# Fitting a nanobody to a helical site on a DUF6794 protein

The chemical problem here is that greasy and charged groups share one surface. The target is a DUF6794 domain-containing protein, and its mostly helical site mixes valine, methionine, isoleucine and tyrosine with arginines and acidic residues. A binder has to cover the nonpolar parts while leaving the polar groups either a partner or access to water.

All structures and outcomes below are computational predictions, untested by experiment.

Target sequence: MNKFLTPDEIAAVVFSRMNESDLNAVRTDAPTAEDMIRYHHGIGTSIRNEFGLWDAGNPHVKVDAAPNAQGVIDDPMFPDQVSHEILKKVWALVQTKTAA

Starting nanobody (VHH): DVQLVESGGGLVQAGGSLGLSCAASGTISYYGIMGWYRQAPGKQREMVATSTRVGTTNYADSAKGRFTISRDNAKNTVYLQMNSLKPEDTAVYYCNYRPLFYPGDEGNYWGQGTQVTVSS

The predicted pose of the binder on its target:
């Protein structure tokens, strides 16, 4: 079994665990994929912790990404950004629930 | 919908132990956090302990080393074992369930509360 899942694989796992109440919450409160930021400190934290996004050995993240000129870490592979992309993938799966 | 039923509260002498139980009815979210909060008279409600489905726990400083949260996922039940109880632990203890995907500004489910009274 692969120690570190890809972002697509993680999104699929998260989606598979969502019940009807979870799906309806996303449909109600996140009209766009970017609105999934509302879950950054809730489910986003669970994703970062469960799937090893703070592990320096994880090839899908850069835990030591450098800040930009404004002092902000905006590298798309930094754990916060990776988990946000995963949440947006979950959002997309919610929109296509009947496709499976 | 989810309903929470607490049991196990009561009167206990200082230094004693008490176990609380909370069963959730209905289907809870895989990512839902269950836990215990308490509210003493004249104080704000405060977290005591929380647990994720996989057993990651968080404790208030006042509970560390004395209280243990555990969770039986098959029964949707969370437990709080309280040891070395002190009079300042006297409070109404509330079971809490927080789905991490929830609509609006408030997504918490609360039990009715169970009184714990620790006599000196």
């Amino acid at each position: 079994m692969n120690k570190f899942l890809t972002p697509d694989e993680i999104a699929a796992v998260v989606f598979s665990r969502m019940n009807e109440s979870d799906l309806n919450a996303v449909r109600t409160d996140a009209p766009t994929a970017e609105d999934m930021i509302r879950y950054h400190h809730g489910i986003g934290t669970s994703i970062r912790n469960e799937f090893g996004l703070w592990d320096a050995g994880n090839p899908h993240v850069k835990v030591d990404a450098a800040p930009n000129a404004q002092g902000v870490i905006d590298d798309p592979m930094f754990p916060d950004q990776v988990s946000h992309e995963i949440l947006k993938k979950v959002w997309a799966l919610v929109q296509t629930k009947t496709a499976a | 919908d989810v309903q929470l039923v607490e049991s196990g509260g009561g009167l206990v002498q200082a230094g004693g132990s008490l176990g609380l139980s909370c069963a959730a009815s209905g289907t809870i979210s895989y990512y839902g956090i269950m836990g215990w909060y308490r509210q003493a008279p004249g104080k704000q409600r405060e977290m005591v302990a929380t647990s994720t489905r996989v057993g990651t726990t968080n404790y208030a400083d006042s509970a560390k080393g004395r209280f243990t949260i555990s969770r039986d996922n098959a029964k949707n039940t969370v437990y709080l074992q309280m040891n070395s109880l002190k009079p300042e632990d006297t409070a109404v203890y509330y079971c809490n369930y927080r789905p991490l995907f929830y609509p609006g500004d408030e997504g918490n489910y609360w039990g009715q509360g169970t009184q714990v009274t620790v006599s000196s």

Residues are numbered sequentially along each chain, without an antibody numbering scheme. Each candidate is a mutation of the running best, which at first is the starting nanobody.

## 1. F101→L

The mutation modeled here is F101→L in CDR3, and it appears to impair binding. The phenylalanine lies against target M18, D22, V26, Y39 and I43. Leucine adds a backbone hydrogen bond to Y39 but no longer reaches M18 or V26, and binder G104 loses its backbone hydrogen bond to target D29. Leucine is hydrophobic too, so the likely shortfall is in size and shape.

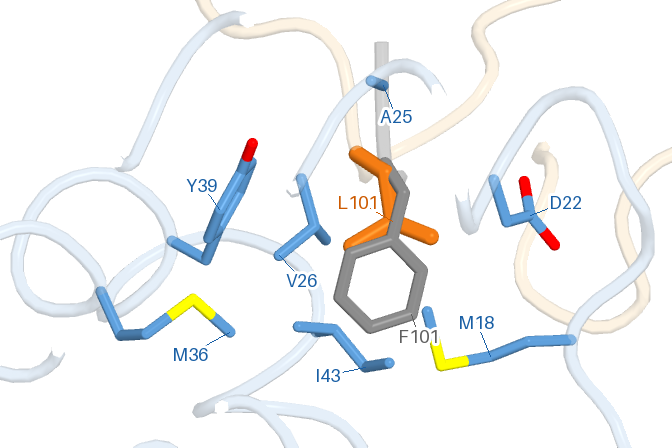
Binder F101→L, with the old side chain gray, the new one orange and target residues, including M18, V26, Y39 and I43, blue. The close-ups each come from a single predicted structure, whose polar contacts are dashed; the discussion ignores those that don't recur across predictions.

## 2. P103→M

The predicted outcome for P103→M in CDR3, compared with the running best, is probably a loss. Proline only grazes target A25, T28 and D29, whereas methionine settles against target Y39. Binder F101 gains a backbone hydrogen bond to that tyrosine and binder Y102 meets target A25, but the bond from binder G104 to target D29 goes. The added contact may not repay the loss of proline's rigidity.

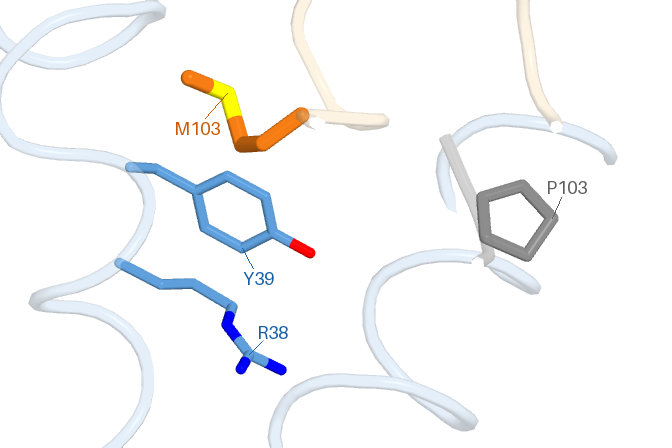
Binder P103→M near target R38 and Y39, with the old binder superimposed on the new pose.

## 3. S29→N

S29→N in CDR1 comes up as far looser than the running best in the prediction. Serine hydrogen-bonds to target D22, and with asparagine the nanobody cannot be placed reliably. Asparagine can also donate a hydrogen bond, so polarity alone seems insufficient, and the short reach of serine may be what fits.

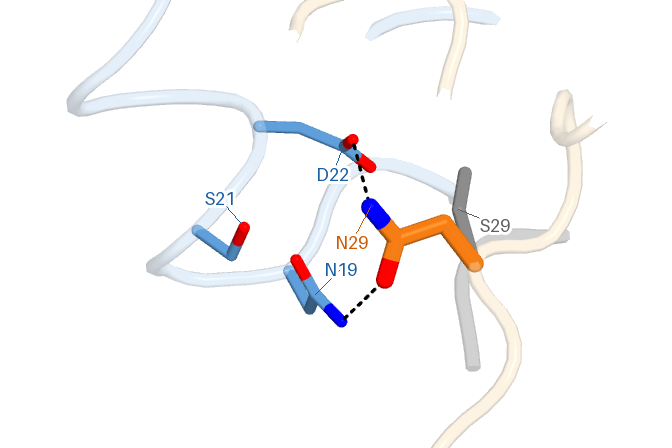
Binder S29→N beside target N19, S21 and D22.

## 4. Y31→M

As a result of Y31→M in CDR1, predicted affinity falls sharply. The tyrosine rests against target V14, R17 and I43 and hydrogen-bonds to R17. The methionine candidate has no dependable binding geometry. A flexible chain is plausibly a poor substitute for a flat ring that can cover both aliphatic side chains and part of an arginine.

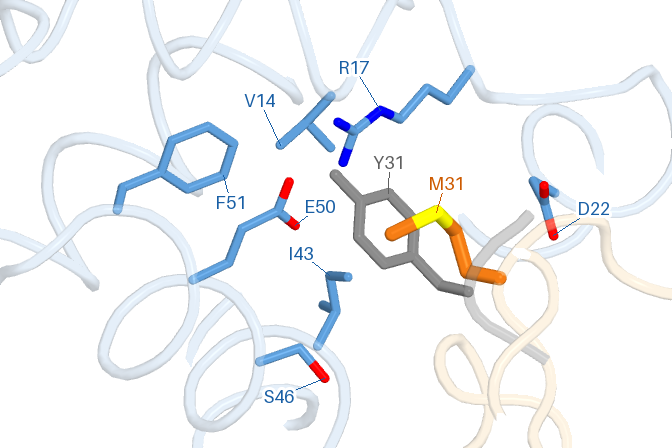
Binder Y31→M among target residues including V14, R17, I43 and S46.

## 5. Y31→R

Y31→R versus the running best: a large predicted advantage to the running best. The tyrosine's contacts with target V14, R17 and I43 give way to an arrangement too uncertain to interpret. In the original pose, arginine would bring a positive charge near target R17 and onto nonpolar surface, both of which are likely to cost energy.

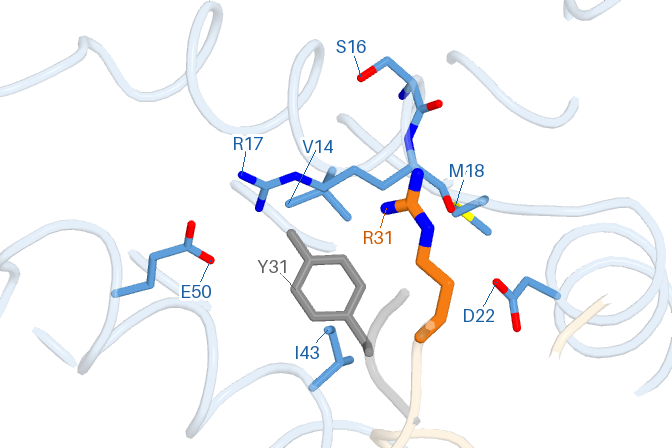
Binder Y31→R overlaid on the earlier design's pose, near target V14, R17, M18 and I43.

## 6. S29→H

With S29→H, computed affinity for the target is much worse. Serine's hydrogen bond to target D22 has no identifiable replacement, because the model does not settle on a trustworthy complex. Histidine, like asparagine, is polar but larger than serine, which suggests that room is limited here.

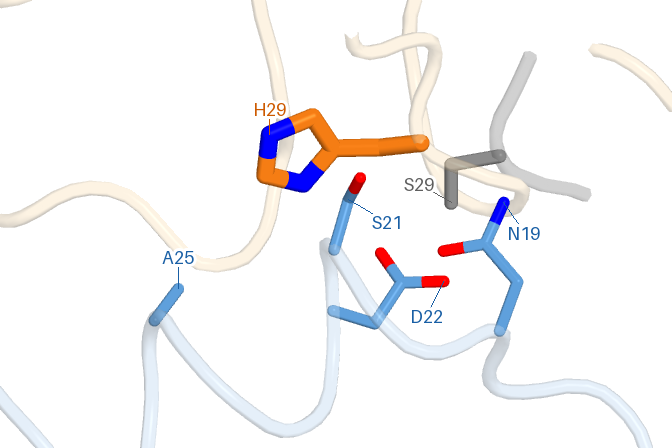
Binder S29→H with target N19, S21, D22 and A25.

## 7. Y102→H

This candidate models Y102→H in CDR3, and it appears to enhance binding greatly. Tyrosine only skims target A25, D29 and Y39, while histidine sits snugly against A25. Next door, binder F101 gains a backbone hydrogen bond to target Y39, and binder G104 gives up its bond to target D29.

The smaller ring may let the loop seat more closely. The exchange of backbone bonds cannot be the whole reason, since candidates 1 and 2 make it too. Y102→H is carried forward.

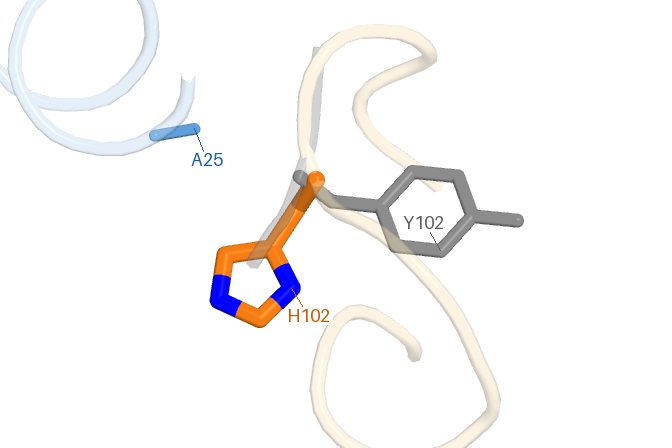
Binder Y102→H next to target A25.

## 8. P103→M

The predicted outcome for P103→M, now compared with the running best that carries H102, is a loss. In this background proline just brushes target R38, and methionine again leans on target Y39. The contacts do not explain the decline. As before, proline may contribute mainly by restricting the shape of CDR3.

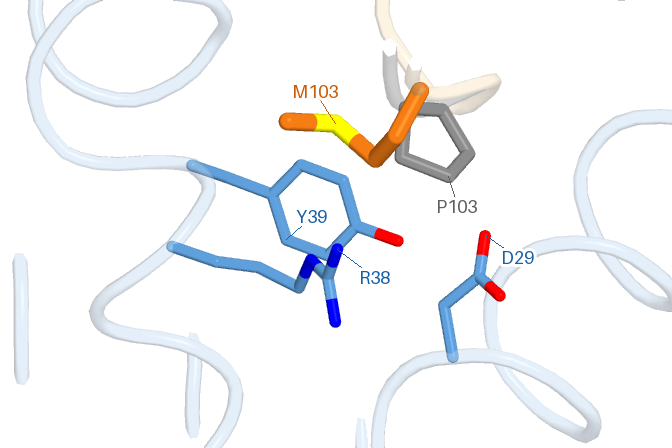
Binder P103→M with target D29, R38 and Y39.

## 9. T27→Y

T27→Y in CDR1 is predicted to bind far more loosely than the running best. Threonine sits against target N19, while tyrosine makes only glancing contact despite its size. A compact, branched side chain may suit this target loop better, although that small change in contact hardly accounts for so large a drop.

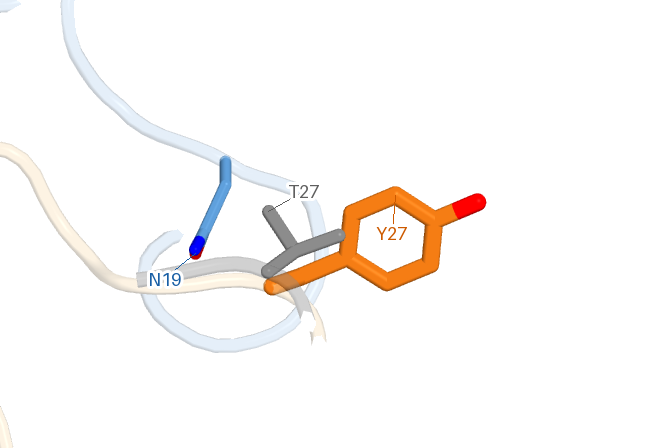
Binder T27→Y beside target N19.

## 10. Y31→M

When Y31→M is made alongside H102, predicted affinity decreases steeply. Here the tyrosine covers target V14, R17, I43 and S46 and hydrogen-bonds to R17. Methionine once more leaves the nanobody's placement unresolved, so the improved CDR3 apparently cannot make up for losing this CDR1 ring.

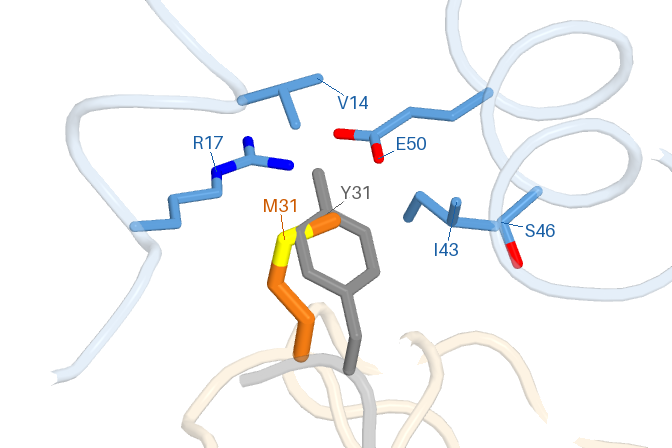
Binder Y31→M with target V14, R17, I43, S46 and E50.

## 11. I28→W

I28→W in CDR1 versus the running best: the modeled advantage goes to the running best. Isoleucine scarcely reaches target N19. The tryptophan residue forms a backbone hydrogen bond to it, but binder T27 loses its contact with the same asparagine. A backbone bond makes no direct use of the indole, so the candidate seems to add bulk with little return.

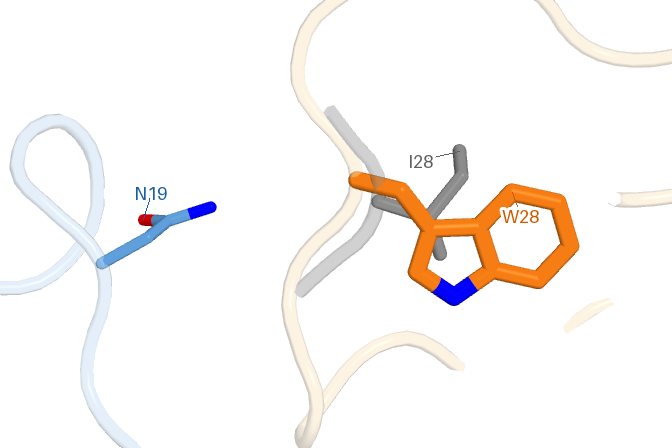
Binder I28→W next to target N19.

## 12. S29→H

Next is S29→H in the H102 background, and expected affinity is much worse. This time the complex can be interpreted: histidine hydrogen-bonds to target D22, as serine does. However, binder T27 leaves target N19, and binder V54 comes against target E50. The larger residue seems to keep the bond only by shifting other parts of the interface, so a preserved hydrogen bond is no guarantee of a preserved fit.

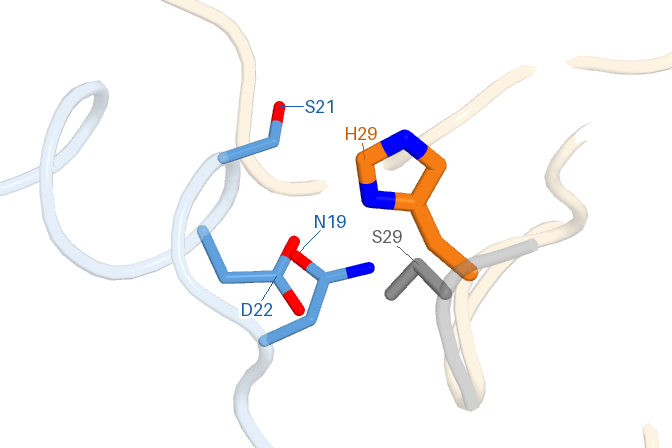
Binder S29→H near target N19, S21 and D22.

## 13. P99→D

Modeling P99→D in CDR3 suggests that it enhances binding. Proline has only marginal contact with target D22, and aspartate puts a negative charge close to that acid, which would ordinarily be unfavorable. Meanwhile, binder I28 gains a backbone hydrogen bond to target N19 as binder T27 loses contact with it.

These contacts do not explain the gain, especially as the same CDR1 exchange accompanies a loss in candidate 11. An effect on loop conformation is possible. P99→D joins Y102→H in the running best.

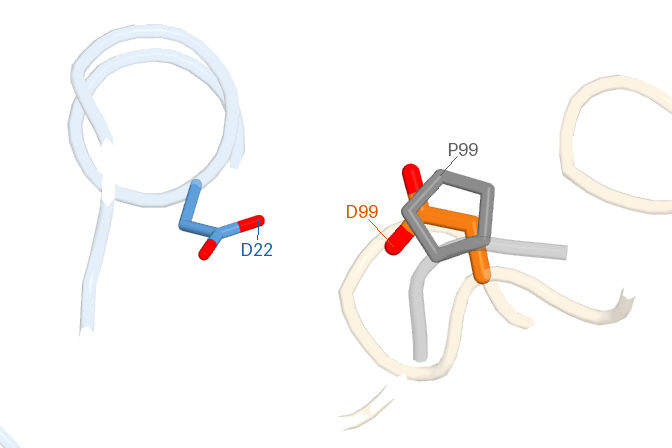
Binder P99→D beside target D22.

## 14. L100→F

The computed binding outcome for L100→F in CDR3, against the updated running best, is a large loss. Both side chains lie on target G42 and I43. With phenylalanine, though, binder Y31 loses target S46, and binder P103 loses the contacts it now has with target R38 and Y39. Glycine leaves the helix backbone exposed, and a larger, rigid ring resting there may prop the neighboring surfaces apart.

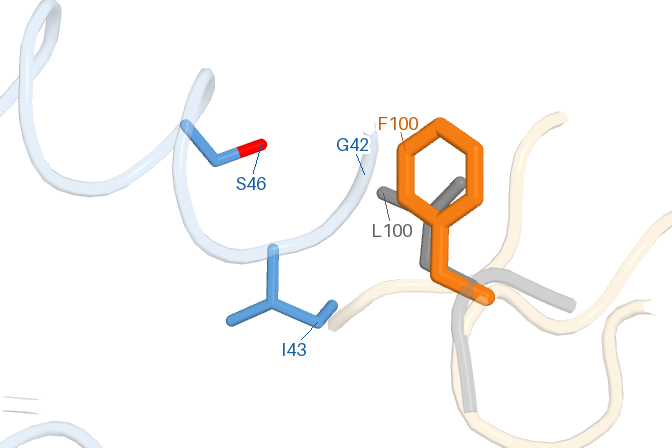
Binder L100→F with target G42, I43 and S46.

## 15. F101→G

F101→G comes out far looser than the running best in the model. Glycine removes the ring that spans target M18, D22, V26, Y39 and I43, and no credible docking arrangement remains. It could in principle still make the backbone hydrogen bond to Y39, but it probably leaves the hydrophobic patch uncovered and makes the loop floppier.

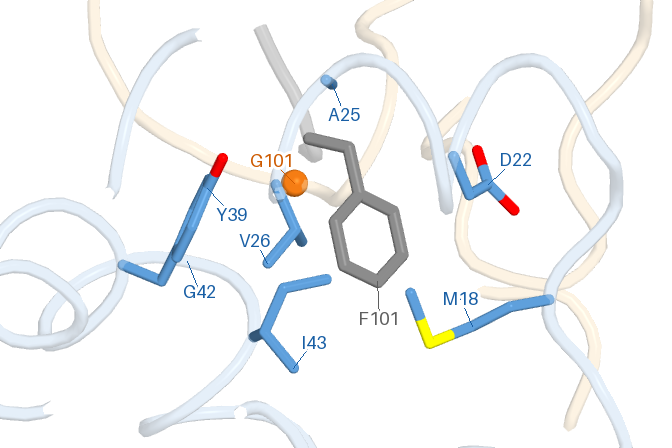
Binder F101→G superimposed on the earlier design's pose, with target residues including M18, D22, V26, Y39 and I43.

## 16. Y31→F

After Y31→F, predicted affinity holds about level. Without the hydroxyl, the residue loses its hydrogen bond to target R17 and its contact with S46, but the ring stays on target V14, R17 and I43 and picks up M18. Binder P103 also slips off target R38. The ring therefore seems to matter more than the hydroxyl, with the added nonpolar contact perhaps offsetting the losses. The running best keeps tyrosine.

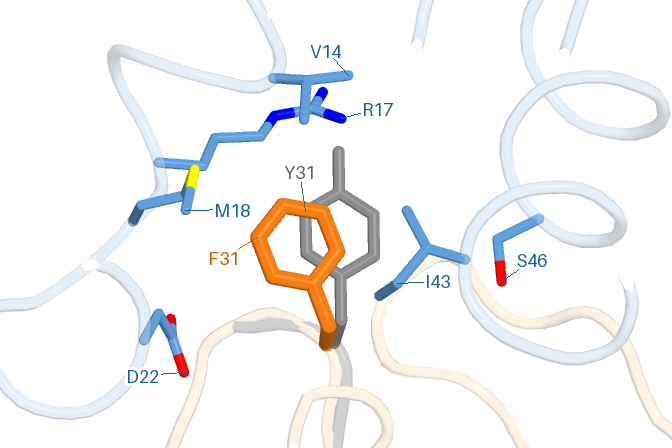
Binder Y31→F among target V14, R17, M18, D22, I43 and S46.

## 17. D99→T

D99→T versus the running best: predicted binding favors the running best. Threonine replaces the like-charge pairing with a hydrogen bond to target D22, which looks attractive locally. Binder T27 also regains target N19, but binder Y31 loses target S46 and binder P103 loses target R38. Since aspartate outperforms both proline and threonine, this position may act more through the seating of the loops than through its nearest partner.

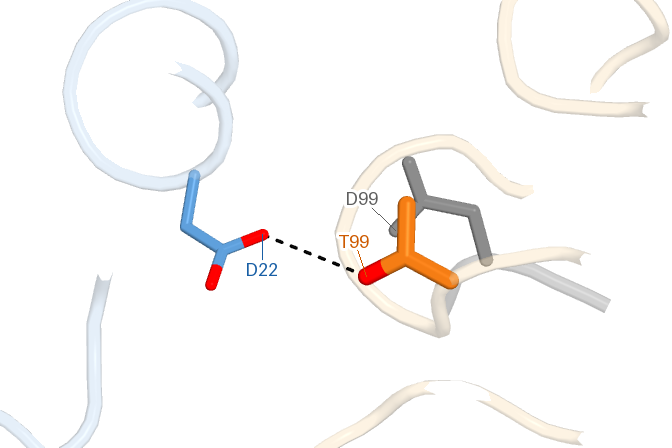
Binder D99→T next to target D22.

## 18. Y31→S

For Y31→S, modeled affinity is greatly worsened. Serine retains a hydroxyl but lacks the ring that covers target V14, R17, I43 and S46, and the bound position becomes uncertain. This complements Y31→F: keeping only the ring is tolerated, whereas keeping only a hydroxyl is not.

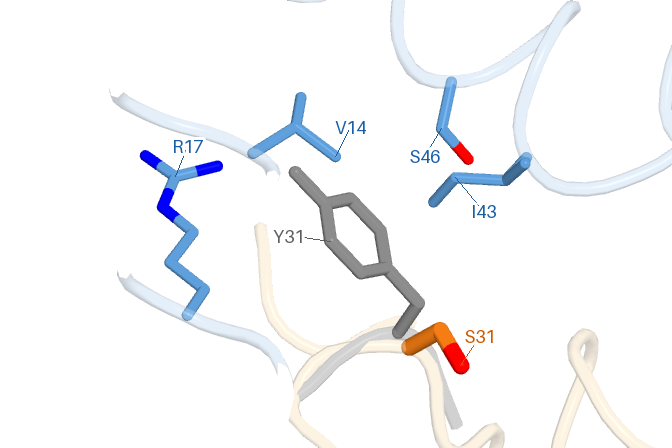
Binder Y31→S with target V14, R17, I43 and S46.

## 19. S29→P

The modeled mutation is S29→P, and it appears to impair binding severely. Proline loses the hydrogen bond to target D22 and makes only faint contact with it and with target N19. Binder I28 loses its backbone bond to N19, and binder P103 leaves target R38 and Y39. New hydrogen bonding from binder H102 to target S21 does not compensate. Proline has no hydrogen-bond donor and constrains the backbone, so it probably distorts CDR1 as well.

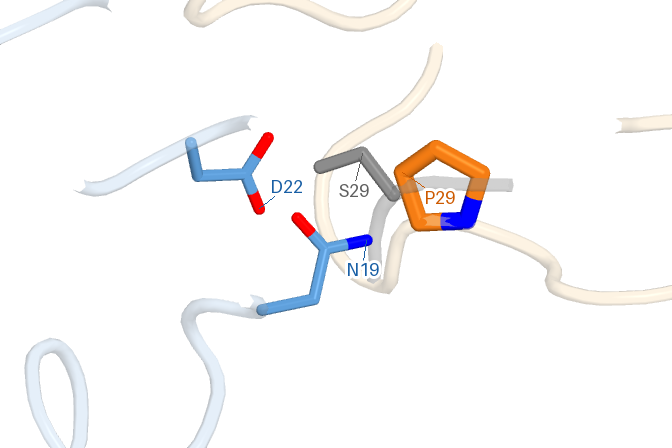
Binder S29→P beside target N19 and D22.

## What this target wants from a binder

The best design overall is candidate 13, which carries P99→D/Y102→H. It is predicted to bind far better than the starting nanobody, with moderate confidence in the modeled interface.

Final sequence: DVQLVESGGGLVQAGGSLGLSCAASGTISYYGIMGWYRQAPGKQREMVATSTRVGTTNYADSAKGRFTISRDNAKNTVYLQMNSLKPEDTAVYYCNYRDLFHPGDEGNYWGQGTQVTVSS

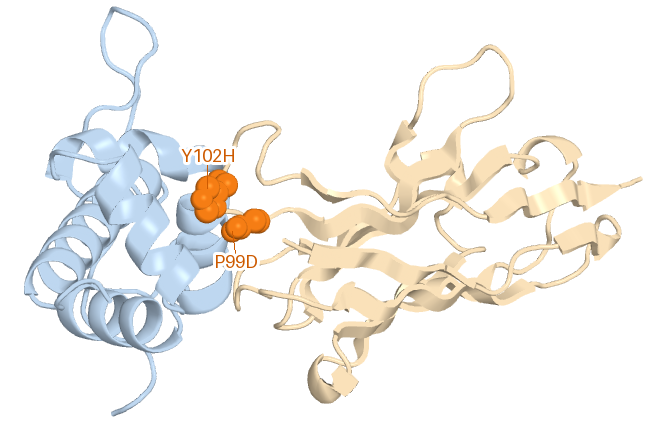
The whole final complex, with the target pale blue, the binder pale orange and the side chains of P99→D/Y102→H as orange spheres.

The predictions favor an interface built around aromatic rings at binder positions 31 and 101. Tyrosine or phenylalanine at 31 covers target V14, R17 and I43, while phenylalanine at 101 spans target M18, D22, V26, Y39 and I43. Every nonaromatic replacement tried at either position fares worse.

Around those rings, the predictions favor compact residues. Binder S29 offers a small donor to target D22, binder L100 fits over target G42 and I43, and binder H102 suits target A25 much better than tyrosine does. Proline is preferred to methionine at binder 103, beside target R38 and Y39. Aspartate is the best residue tried at binder 99 despite the nearby target D22, for reasons the contacts leave open. Binder Y30 also lies against and hydrogen-bonds to target R17, although no candidate tests its importance.

The changes to avoid, on these predictions, are extra bulk at binder positions 27, 28, 29 and 100, proline at 29, and removal of the ring at 31 or 101. A new hydrogen bond or contact often accompanies a poorer result here, so it is worth checking what each mutation does to the fit of both CDR1 and CDR3.